# Varying a minibinder against heat shock protein 70

The surface covered by this binder lay along neighboring helices of heat shock protein 70, a molecular chaperone, here from a protostome. One side offered a tyrosine among small side chains such as alanine and serine. The other carried a methionine, a leucine and a histidine, with charged and polar residues farther along.

The target sequence, which may be a single domain of the protein: MLSEAEKYKDEDKRQQERVSARNQLENYVFSVKQAVDAAGEKLSSNDKDTVLNVCNSTLKWIDNNSLADKEEFEDKLKEIQKVSSSVMAKLHSQGGPTSSNGHQGGPTVEEVD

The starting minibinder, 71 residues long: SVALLRAVARLFRNMADLADSEEELQEVARIYMGILRRGAASDDEDERREGRRALREVRRARDRRVAELNQ

Structure prediction before any mutation:
């Protein structure tokens, strides 16, 4: 009884972790798609297509890898994070100057932390 | 747009736990917060409001992860 109960708890824990990691990856993918959609014309068609292709490929991978473990879902999440971070960097660099005349001092490397 | 600012904050929240170092986290946060700060300085009142809200959310997520990384 106790040995069986401990075995059951371990299987439940592993299953819960897998489901949680899968949900995290799916939520991230949809959040990226939302950001691309909301960015509109601020992103070029090429940038949008690149990100959306990775998103859709990831969703297909999830459907084809239902038995993947937590680590595999987390590795996929890091992969798509690199793509989305590249897009966010482009959105950041496209930021217009402030409304003041002082914004024309050229690229300043110091950023606020 | 309000939708973009909301999506940026949500993305950061979903990724903050993946940073393996404070240096990595701060670099990512700098980029995301830069976008949000432009929203908080927008001519549009709804964007200003959402930008300020989103900045608080991102700062909180960043600080929580920094505390985890330093333990």
């Amino acid at each position: 009884m106790l040995s069986e109960a401990e075995k059951y708890k371990d299987e439940d824990k592993r299953q819960q972790e897998r489901v949680s990691a899968r949900n995290q990856l799916e939520n991230y993918v949809f959040s990226v798609k939302q950001a691309v959609d909301a960015a509109g014309e601020k992103l070029s068609s090429n940038d949008k297509d690149t990100v959306l292709n990775v998103c859709n490929s990831t969703l297909k991978w999830i459907d084809n890898n239902s038995l993947a473990d937590k680590e595999e879902f987390e590795d996929k999440l890091k992969e798509i994070q690199k793509v989305s971070s590249s897009v966010m960097a482009k959105l950041h660099s496209q930021g217009g100057p402030t409304s003041s005349n002082g914004h024309q001092g050229g690229p300043t490397v110091e950023e606020v932390d | 747009s309000v939708a973009l600012l909301r999506a940026v904050a949500r993305l950061f929240r979903n990724m903050a736990d993946l940073a393996d170092s404070e240096e990595e986290l701060q670099e990512v946060a700098r980029i995301y917060m830069g976008i949000l700060r432009r929203g908080a300085a927008s001519d549009d009142e709804d964007e200003r409001r959402e930008g300020r809200r989103a900045l608080r959310e991102v700062r909180r997520a960043r600080d929580r992860r920094v505390a985890e990384l330093n333990q």

The binder's first helix ran across the target from Ala38 and Ala39, past Tyr28, to Leu77. Its second helix covered the target's Met88, Leu91 and His92. All structures and binding effects described here were computed, not measured. Each mutant was made from, and compared with, the best design up to that point, called the baseline.

## 1. Valine 28 to glutamate

Changing valine 28 to glutamate, in the binder's second helix, was predicted to stabilize the complex. Valine had made no consistent contact, whereas glutamate formed a hydrogen bond with the target's Ser85. Its longer side chain probably brought an acceptor within reach of the serine hydroxyl. This mutant became the baseline.

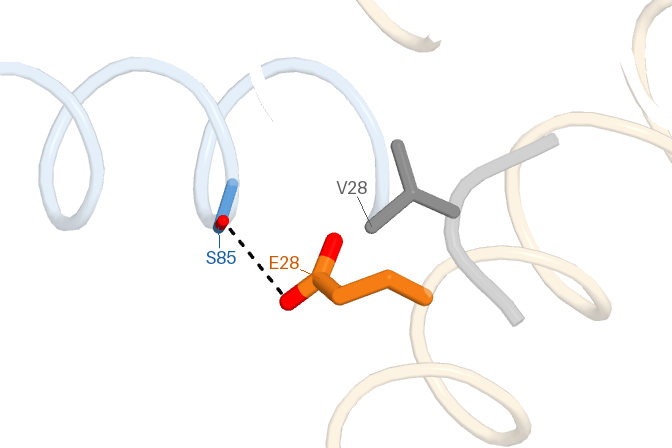
Valine 28 to glutamate beside target Ser85, with the old side chain in gray, the new one in orange and target residues in blue. The close-ups each come from a single predicted structure, whose polar contacts are dashed; the description keeps to bonds found in a majority of the models.

## 2. Alanine 7 to leucine and leucine 11 to lysine

Two first-helix replacements, alanine 7 to leucine and leucine 11 to lysine, were predicted to destabilize the complex severely. Binder Ala7 had rested against target Gln34 and Ala35, and binder Leu11 against target Tyr28, Ser31, Val32 and Met88. The mutant could not be placed reliably. Crowding at position 7 or a buried charge at position 11 could have been responsible, and neither replacement was kept.

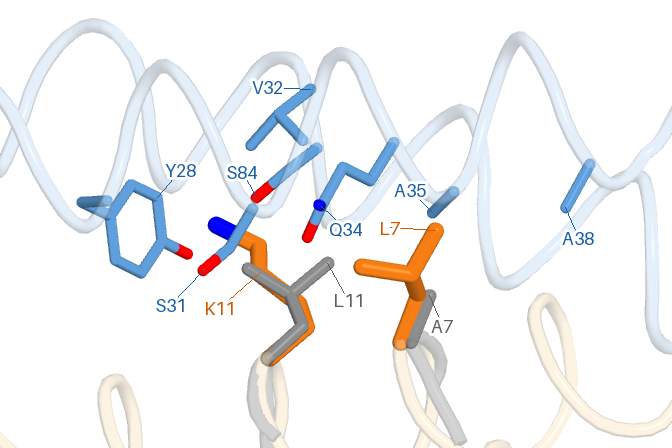
Alanine 7 to leucine and leucine 11 to lysine, laid onto the baseline's pose near target Tyr28, Val32, Gln34 and Ala35.

## 3. Leucine 11 to isoleucine

With leucine 11 changed to isoleucine, the modelled complex was less stable. Isoleucine still touched the target's Tyr28, Ser31 and Val32 but lost Met88, while binder Arg38 gained a hydrogen bond to the backbone of target Gly95. Isoleucine branches closer to the backbone than leucine, a shape that may have fitted less well in this setting. The baseline was unchanged.

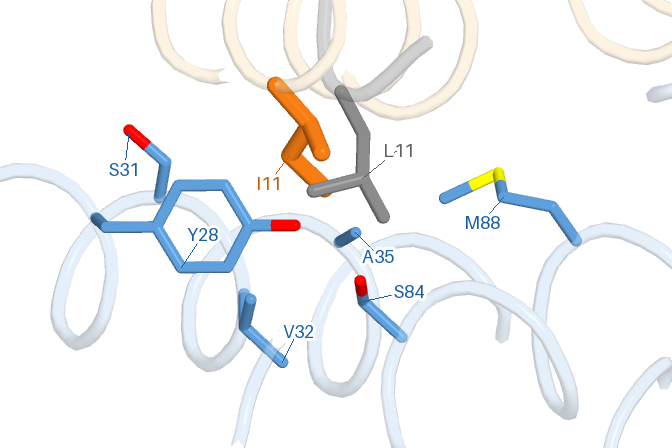
Leucine 11 to isoleucine among target Tyr28, Ser31, Val32 and Met88.

## 4. Asparagine 14 to leucine

The first-helix replacement of asparagine 14 to leucine left predicted stability about the same. Asparagine had leaned on the target's Tyr28 and hydrogen-bonded to its Ser31. Leucine kept the tyrosine contact and added target Asn27, but could not make that bond, and binder Leu11 lost target Met88. Gains and losses apparently cancelled, and the baseline stood.

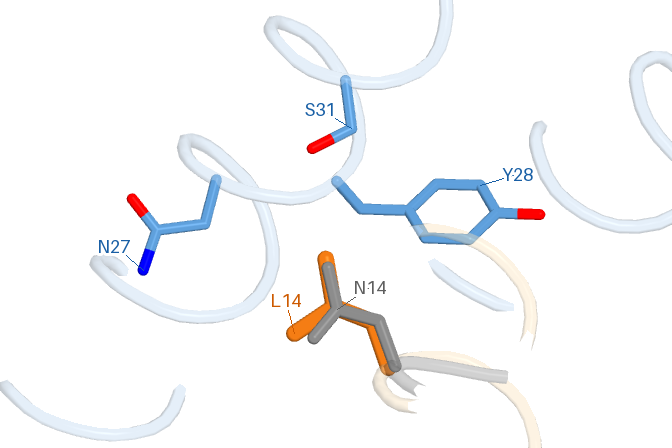
Asparagine 14 to leucine beside target Asn27, Tyr28 and Ser31.

## 5. Leucine 4 to alanine and glutamate 28 to asparagine

Pairing leucine 4 to alanine with glutamate 28 to asparagine brought a large predicted destabilization. Binder Leu4, early in the first helix, had covered target Ala38, Ala39 and Lys42, and binder Glu28 had bonded to target Ser85. No dependable bound structure emerged. Shortening both side chains may have loosened two separate attachments, though their shares could not be separated. The pair was dropped.

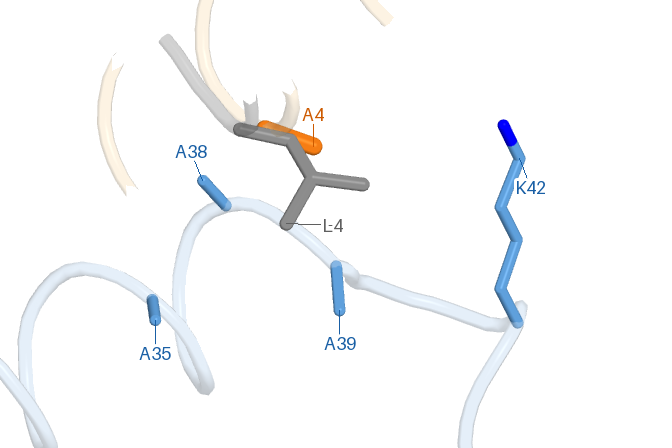
Leucine 4 to alanine near target Ala35, Ala38, Ala39 and Lys42.

## 6. Arginine 37 to lysine and alanine 40 to leucine

In the second helix, arginine 37 to lysine and alanine 40 to leucine were together predicted to have little effect on stability. Arginine had only grazed target Val109, and alanine had no lasting partner. Now lysine met target Glu111 and leucine met Val109. Both partners sat near the target's chain end, where flexibility may have made contacts worth little. Neither replacement was carried forward.

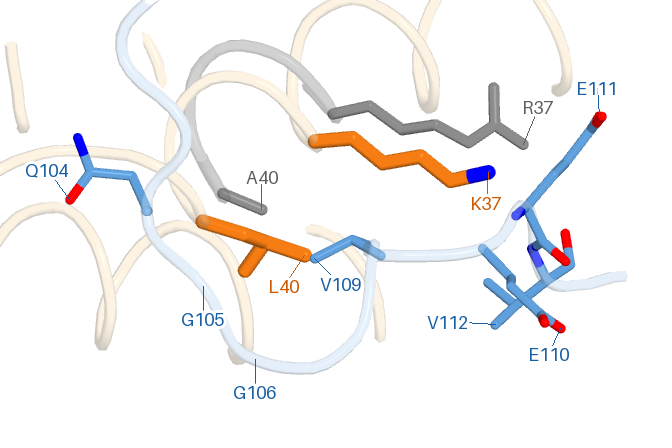
Arginine 37 to lysine and alanine 40 to leucine near the target's tail, including Val109 and Glu111.

## 7. Methionine 15 to tryptophan

Enlarging methionine 15 to tryptophan, in the first helix, was predicted neither to stabilize nor to destabilize the complex appreciably. Both side chains lay against the target's Tyr28 and Gln81, and binder Ala7 lost contact with target Gln34. The large ring seemed to be accommodated without finding new partners, so the baseline remained.

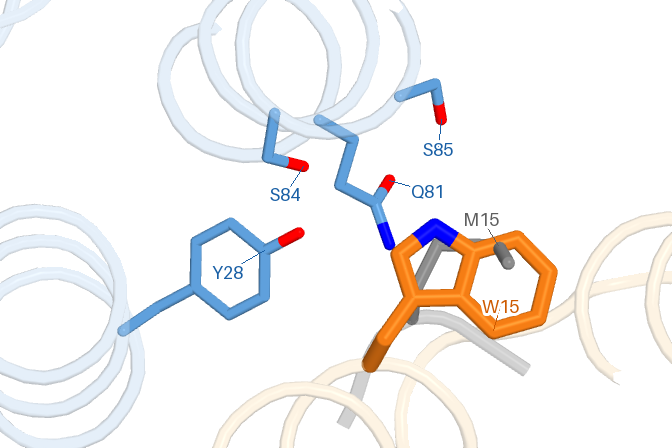
Methionine 15 to tryptophan beside target Tyr28 and Gln81.

## 8. Asparagine 14 to leucine and methionine 15 to alanine

Combining asparagine 14 to leucine with methionine 15 to alanine was predicted to stabilize the complex. Binder Leu14 touched target Tyr28 without the former bond to Ser31, and binder Ala15 retained target Gln81 but not Tyr28. The binder's Ala7 and Leu11 also lost target Gln34 and Met88, respectively.

These losses did not explain the gain. Since Leu14 alone had been neutral, adding Ala15 made the difference, either by itself or in concert with its neighbor. Both replacements entered the baseline.

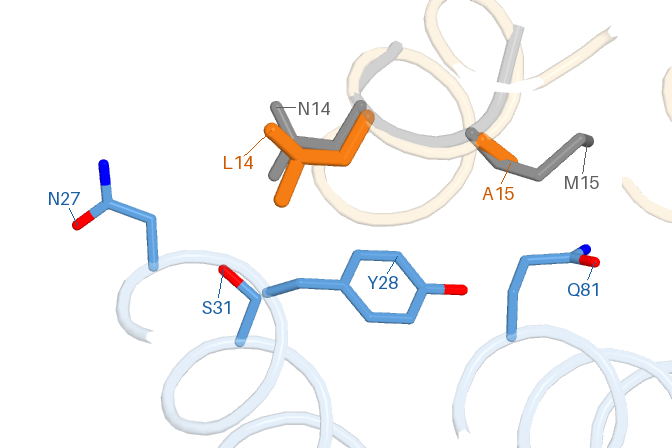
Asparagine 14 to leucine and methionine 15 to alanine with target Asn27, Tyr28, Ser31 and Gln81.

## 9. Tyrosine 32 to leucine

Changing tyrosine 32 to leucine, in the second helix, lowered predicted stability. Either side chain touched target Met88, but the surroundings rearranged. The binder's Val8, Leu18 and Ile31 lost target Met88, Gln81 and His92, respectively. In return, binder Leu11 regained Met88, and target Lys78 acquired a backbone hydrogen bond with binder Leu18 and a salt bridge with binder Glu24. The broad aromatic ring may have supported the nearby packing better, and tyrosine stayed.

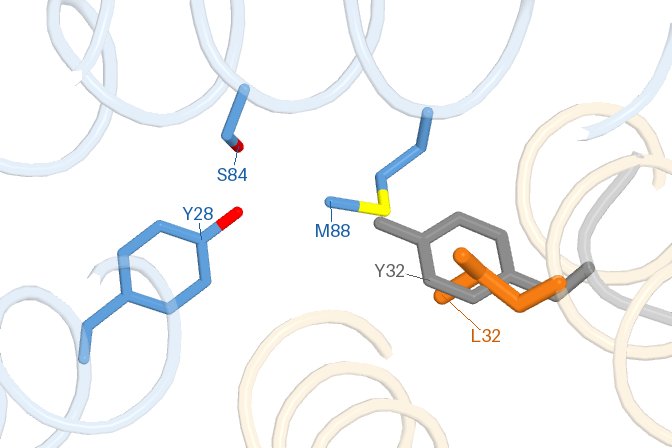
Tyrosine 32 to leucine near target Tyr28, Ser84 and Met88.

## 10. Leucine 11 to alanine and isoleucine 31 to glutamine

The replacements leucine 11 to alanine and isoleucine 31 to glutamine strongly destabilized the modelled complex. Binder Leu11 had sat among target Tyr28, Ser31, Val32 and Ala35, and binder Ile31 against target Met88 and His92. The mutant's position on the target was uncertain. Removing hydrophobic packing from both helices at once was a plausible cause, and the mutant was set aside.

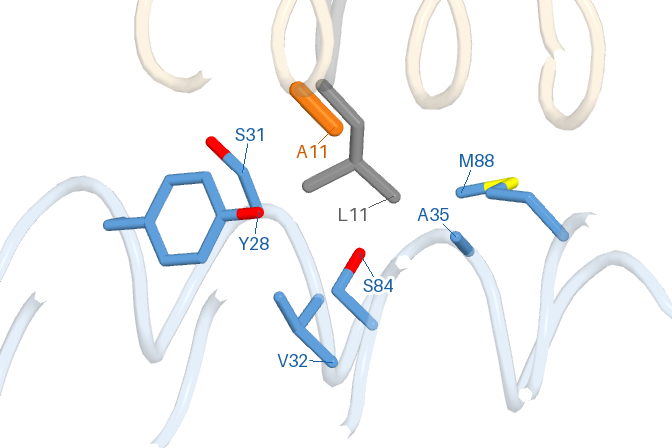
Leucine 11 to alanine among target Tyr28, Ser31, Val32 and Ala35.

## 11. Leucine 11 to isoleucine

On the baseline carrying Leu14 and Ala15, leucine 11 to isoleucine was predicted to stabilize the complex greatly. Isoleucine kept target Tyr28, Ser31 and Val32 and exchanged Ala35 for Met88. The binder shifted: its Leu4 reached target Ala35, its Ala7 recovered target Gln34, and its Leu14 made a backbone hydrogen bond with target Gln24, although its Leu18 left target Gln81.

The same replacement had been unfavorable in mutant 3, and only binder positions 14 and 15 differed between the two. They probably allowed the helix to settle in a way that suited isoleucine's shape. This mutant became the baseline.

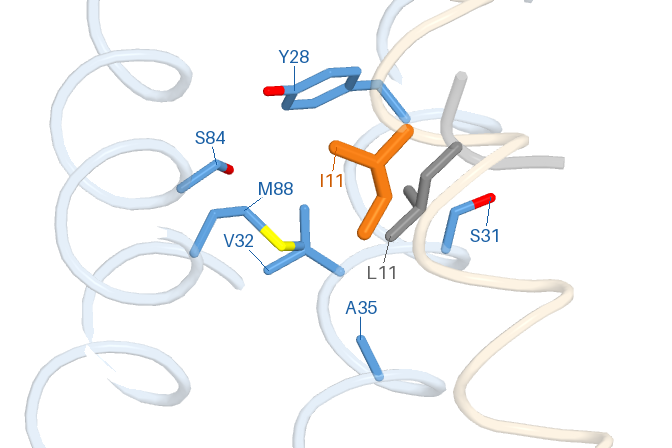
Leucine 11 to isoleucine with target Tyr28, Ser31, Val32, Ala35 and Met88.

## 12. Leucine 4 to phenylalanine

Going from leucine 4 to phenylalanine made no clear difference to computed stability. The ring kept target Ala35, Ala38 and Ala39 and extended to Lys42 and Leu91, while binder Ile11 lost target Met88. Extra coverage at the edge may have been offset at the center. Leucine was retained.

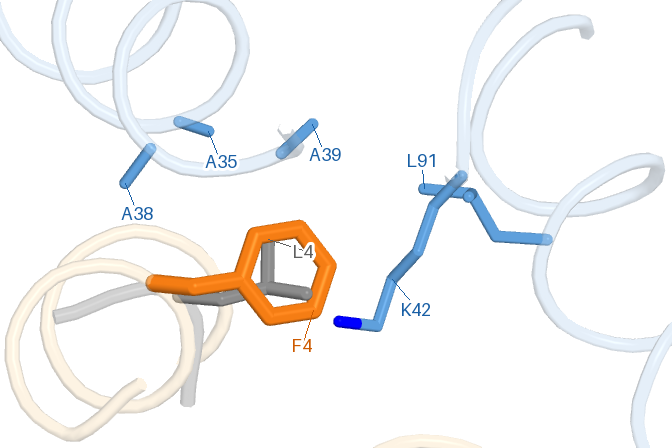
Leucine 4 to phenylalanine near target Ala35, Ala38, Ala39, Lys42 and Leu91.

## 13. Isoleucine 35 to leucine

Isoleucine 35 to leucine, in the second helix, was predicted to destabilize the complex. Both isomers touched target Met88, Leu91 and His92. However, the binder's Ile11 and Ile31 lost Met88 and His92, respectively, while its Arg10 gained a hydrogen bond to target Ser31. Moving the branch point seemed to disturb neighboring packing, and the baseline kept isoleucine.

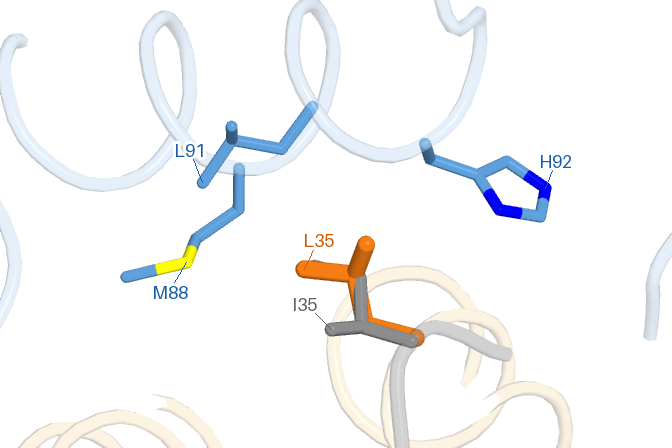
Isoleucine 35 to leucine against target Met88, Leu91 and His92.

## 14. Arginine 38 to threonine

Shortening arginine 38 to threonine, late in the second helix, was roughly neutral for predicted stability. Arginine had hydrogen-bonded to the target backbone at Leu91 and His92 and rested against His92 and Gly95. Threonine instead touched Gly95 and bonded to its backbone, and binder Ile11 lost target Met88. One backbone partner could apparently stand in for others. The baseline did not change.

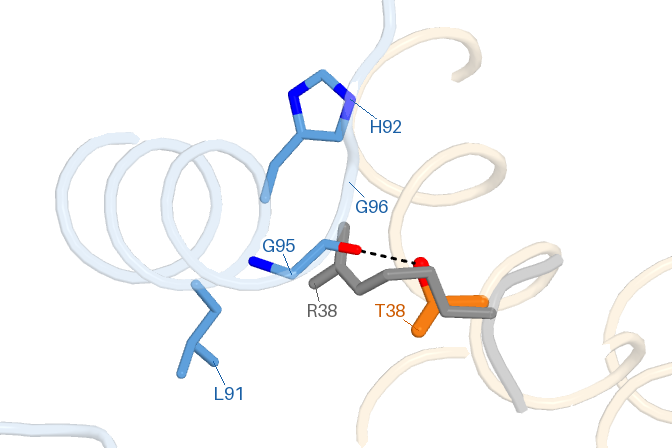
Arginine 38 to threonine beside target Leu91, His92 and Gly95.

## 15. Arginine 38 to glutamine

After arginine 38 was changed to glutamine, the modelled complex was about as stable as the baseline. Glutamine bonded to the target backbone at His92 and Gly96, rather than Leu91 and His92, and still touched Gly95. The binder's Ile11 and Ile31 lost target Met88 and His92, while its Leu18 gained a backbone hydrogen bond with target Lys78. Positive charge seemed dispensable at position 38, although arginine stayed.

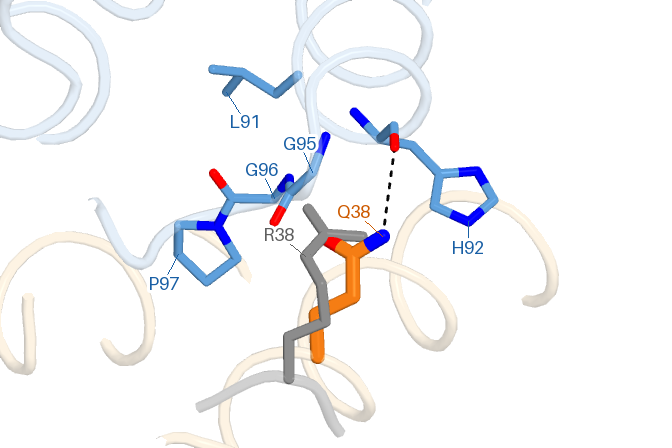
Arginine 38 to glutamine beside target Leu91, His92, Gly95 and Gly96.

## 16. Glutamate 28 to arginine

A charge reversal, glutamate 28 to arginine, was predicted to destabilize the complex. The hydrogen bond to target Ser85 disappeared, arginine merely brushed target Gln81, and binder Leu18 lost target Glu74. Together with mutant 1, this suggested that the position benefited from an acceptor able to reach the serine. Glutamate was kept.

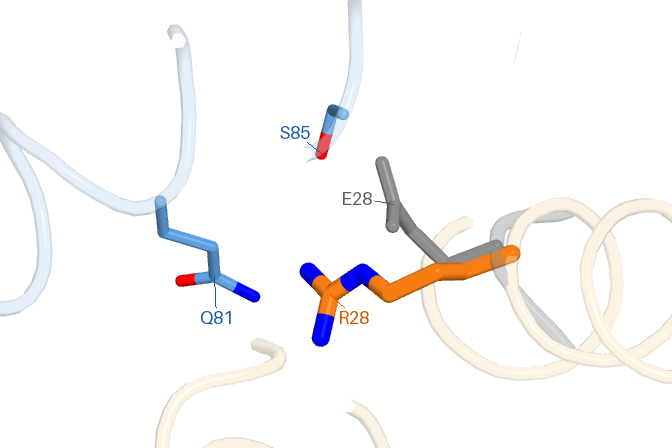
Glutamate 28 to arginine near target Gln81 and Ser85.

## 17. Leucine 18 to phenylalanine

At the end of the first helix, leucine 18 to phenylalanine reduced computed stability. Leucine had lain against target Glu74, Leu77 and Lys78. The ring exchanged Lys78 for target Gln24, and binder Leu14 lost its backbone hydrogen bond with that glutamine. The rigid ring may have intruded on the bond, and it was not adopted.

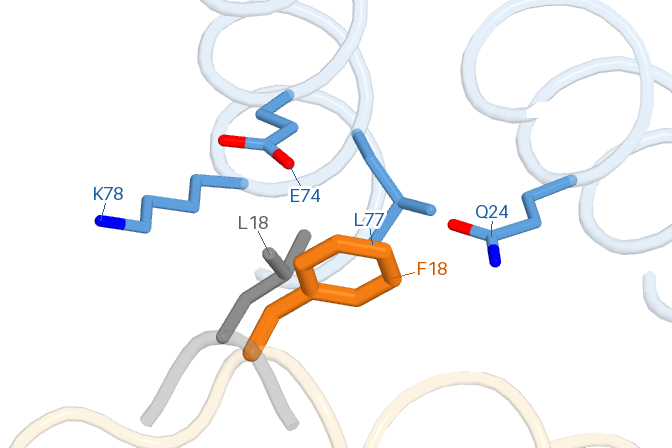
Leucine 18 to phenylalanine among target Gln24, Glu74, Leu77 and Lys78.

## 18. Arginine 59 to proline

Arginine 59 to proline, in the binder's third helix, was predicted to destabilize the complex sharply. Neither residue held a lasting contact with the target. Even so, the binder's Leu14, Ala15 and Leu18 lost target Gln24, Tyr28 and Glu74, respectively, with Leu18 picking up target Gln81. Proline lacks the amide hydrogen that a helix needs, so it probably distorted the fold behind the binding face. The baseline stood.

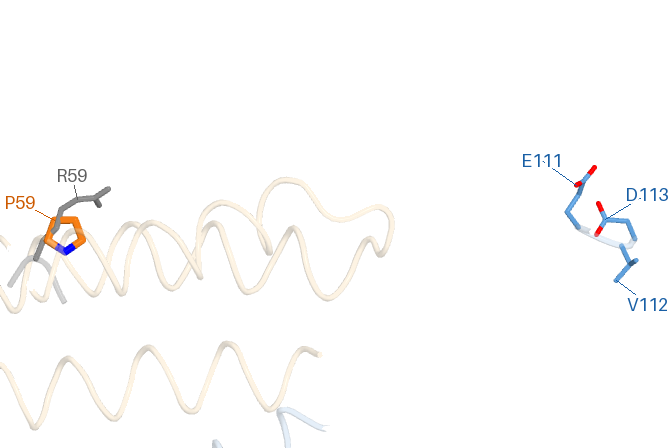
Arginine 59 to proline with target Glu111, Val112 and Asp113.

## 19. Leucine 4 to methionine

Changing leucine 4 to methionine gave a less stable predicted complex. Methionine kept target Ala38 and Ala39 but traded Ala35 for Lys42, and binder Ile11 lost target Met88. Phenylalanine had also cost that Met88 contact without a penalty, so methionine's flexibility or its loss of Ala35 was the likelier cause. Leucine remained.

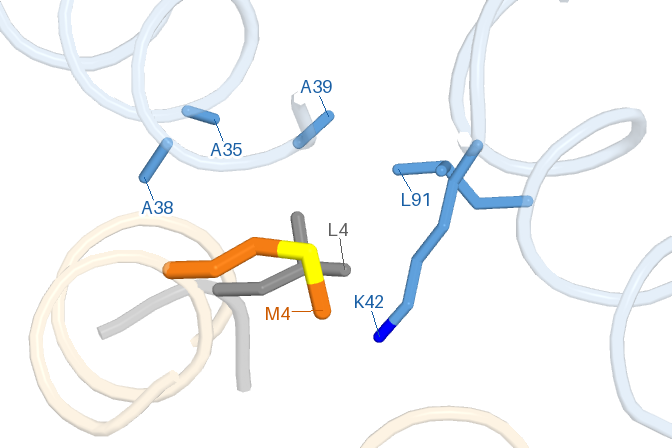
Leucine 4 to methionine near target Ala35, Ala38, Ala39 and Lys42.

## What this target wants from a binder

The best design overall was mutant 11: SVALLRAVARIFRLAADLADSEEELQEEARIYMGILRRGAASDDEDERREGRRALREVRRARDRRVAELNQ

It carried leucine 11 to isoleucine, asparagine 14 to leucine, methionine 15 to alanine and valine 28 to glutamate. Its interface was modelled with confidence, and its complex was predicted to be far more stable than that of the starting design.

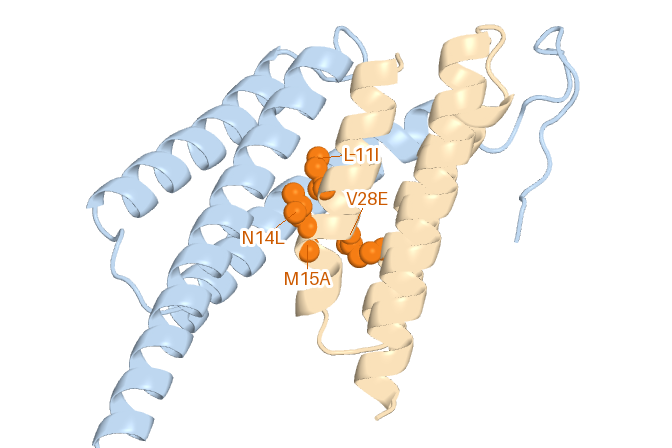
The whole final complex, with the target in pale blue, the binder in pale orange and side chains that differ from the start as orange spheres.

The predictions favored a largely hydrophobic first-helix face: leucine or phenylalanine at position 4 over the target's alanines, Ile11 between target Tyr28 and Met88, and Leu18 against target Leu77. Isoleucine was preferred at position 11 only alongside binder Leu14 and Ala15. On the second helix, they favored Ile31, Tyr32 and Ile35 around target Met88.

Polar contacts bordered this core. Glutamate was preferred at binder position 28, facing target Ser85, while position 38 accepted several hydrogen bond donors to the target backbone. The binder's Arg10 bonded to target Gln34 and its Asp20 paired with target Lys78, though neither was varied.

The predictions argued most strongly against proline in the supporting third helix and against the paired replacements that put small, polar or charged residues at binder positions 4, 11 or 31. They also disfavored methionine at 4, phenylalanine at 18, arginine at 28 and leucine at 32 or 35. Added bulk at position 15 and contacts with the target's tail brought no predicted benefit.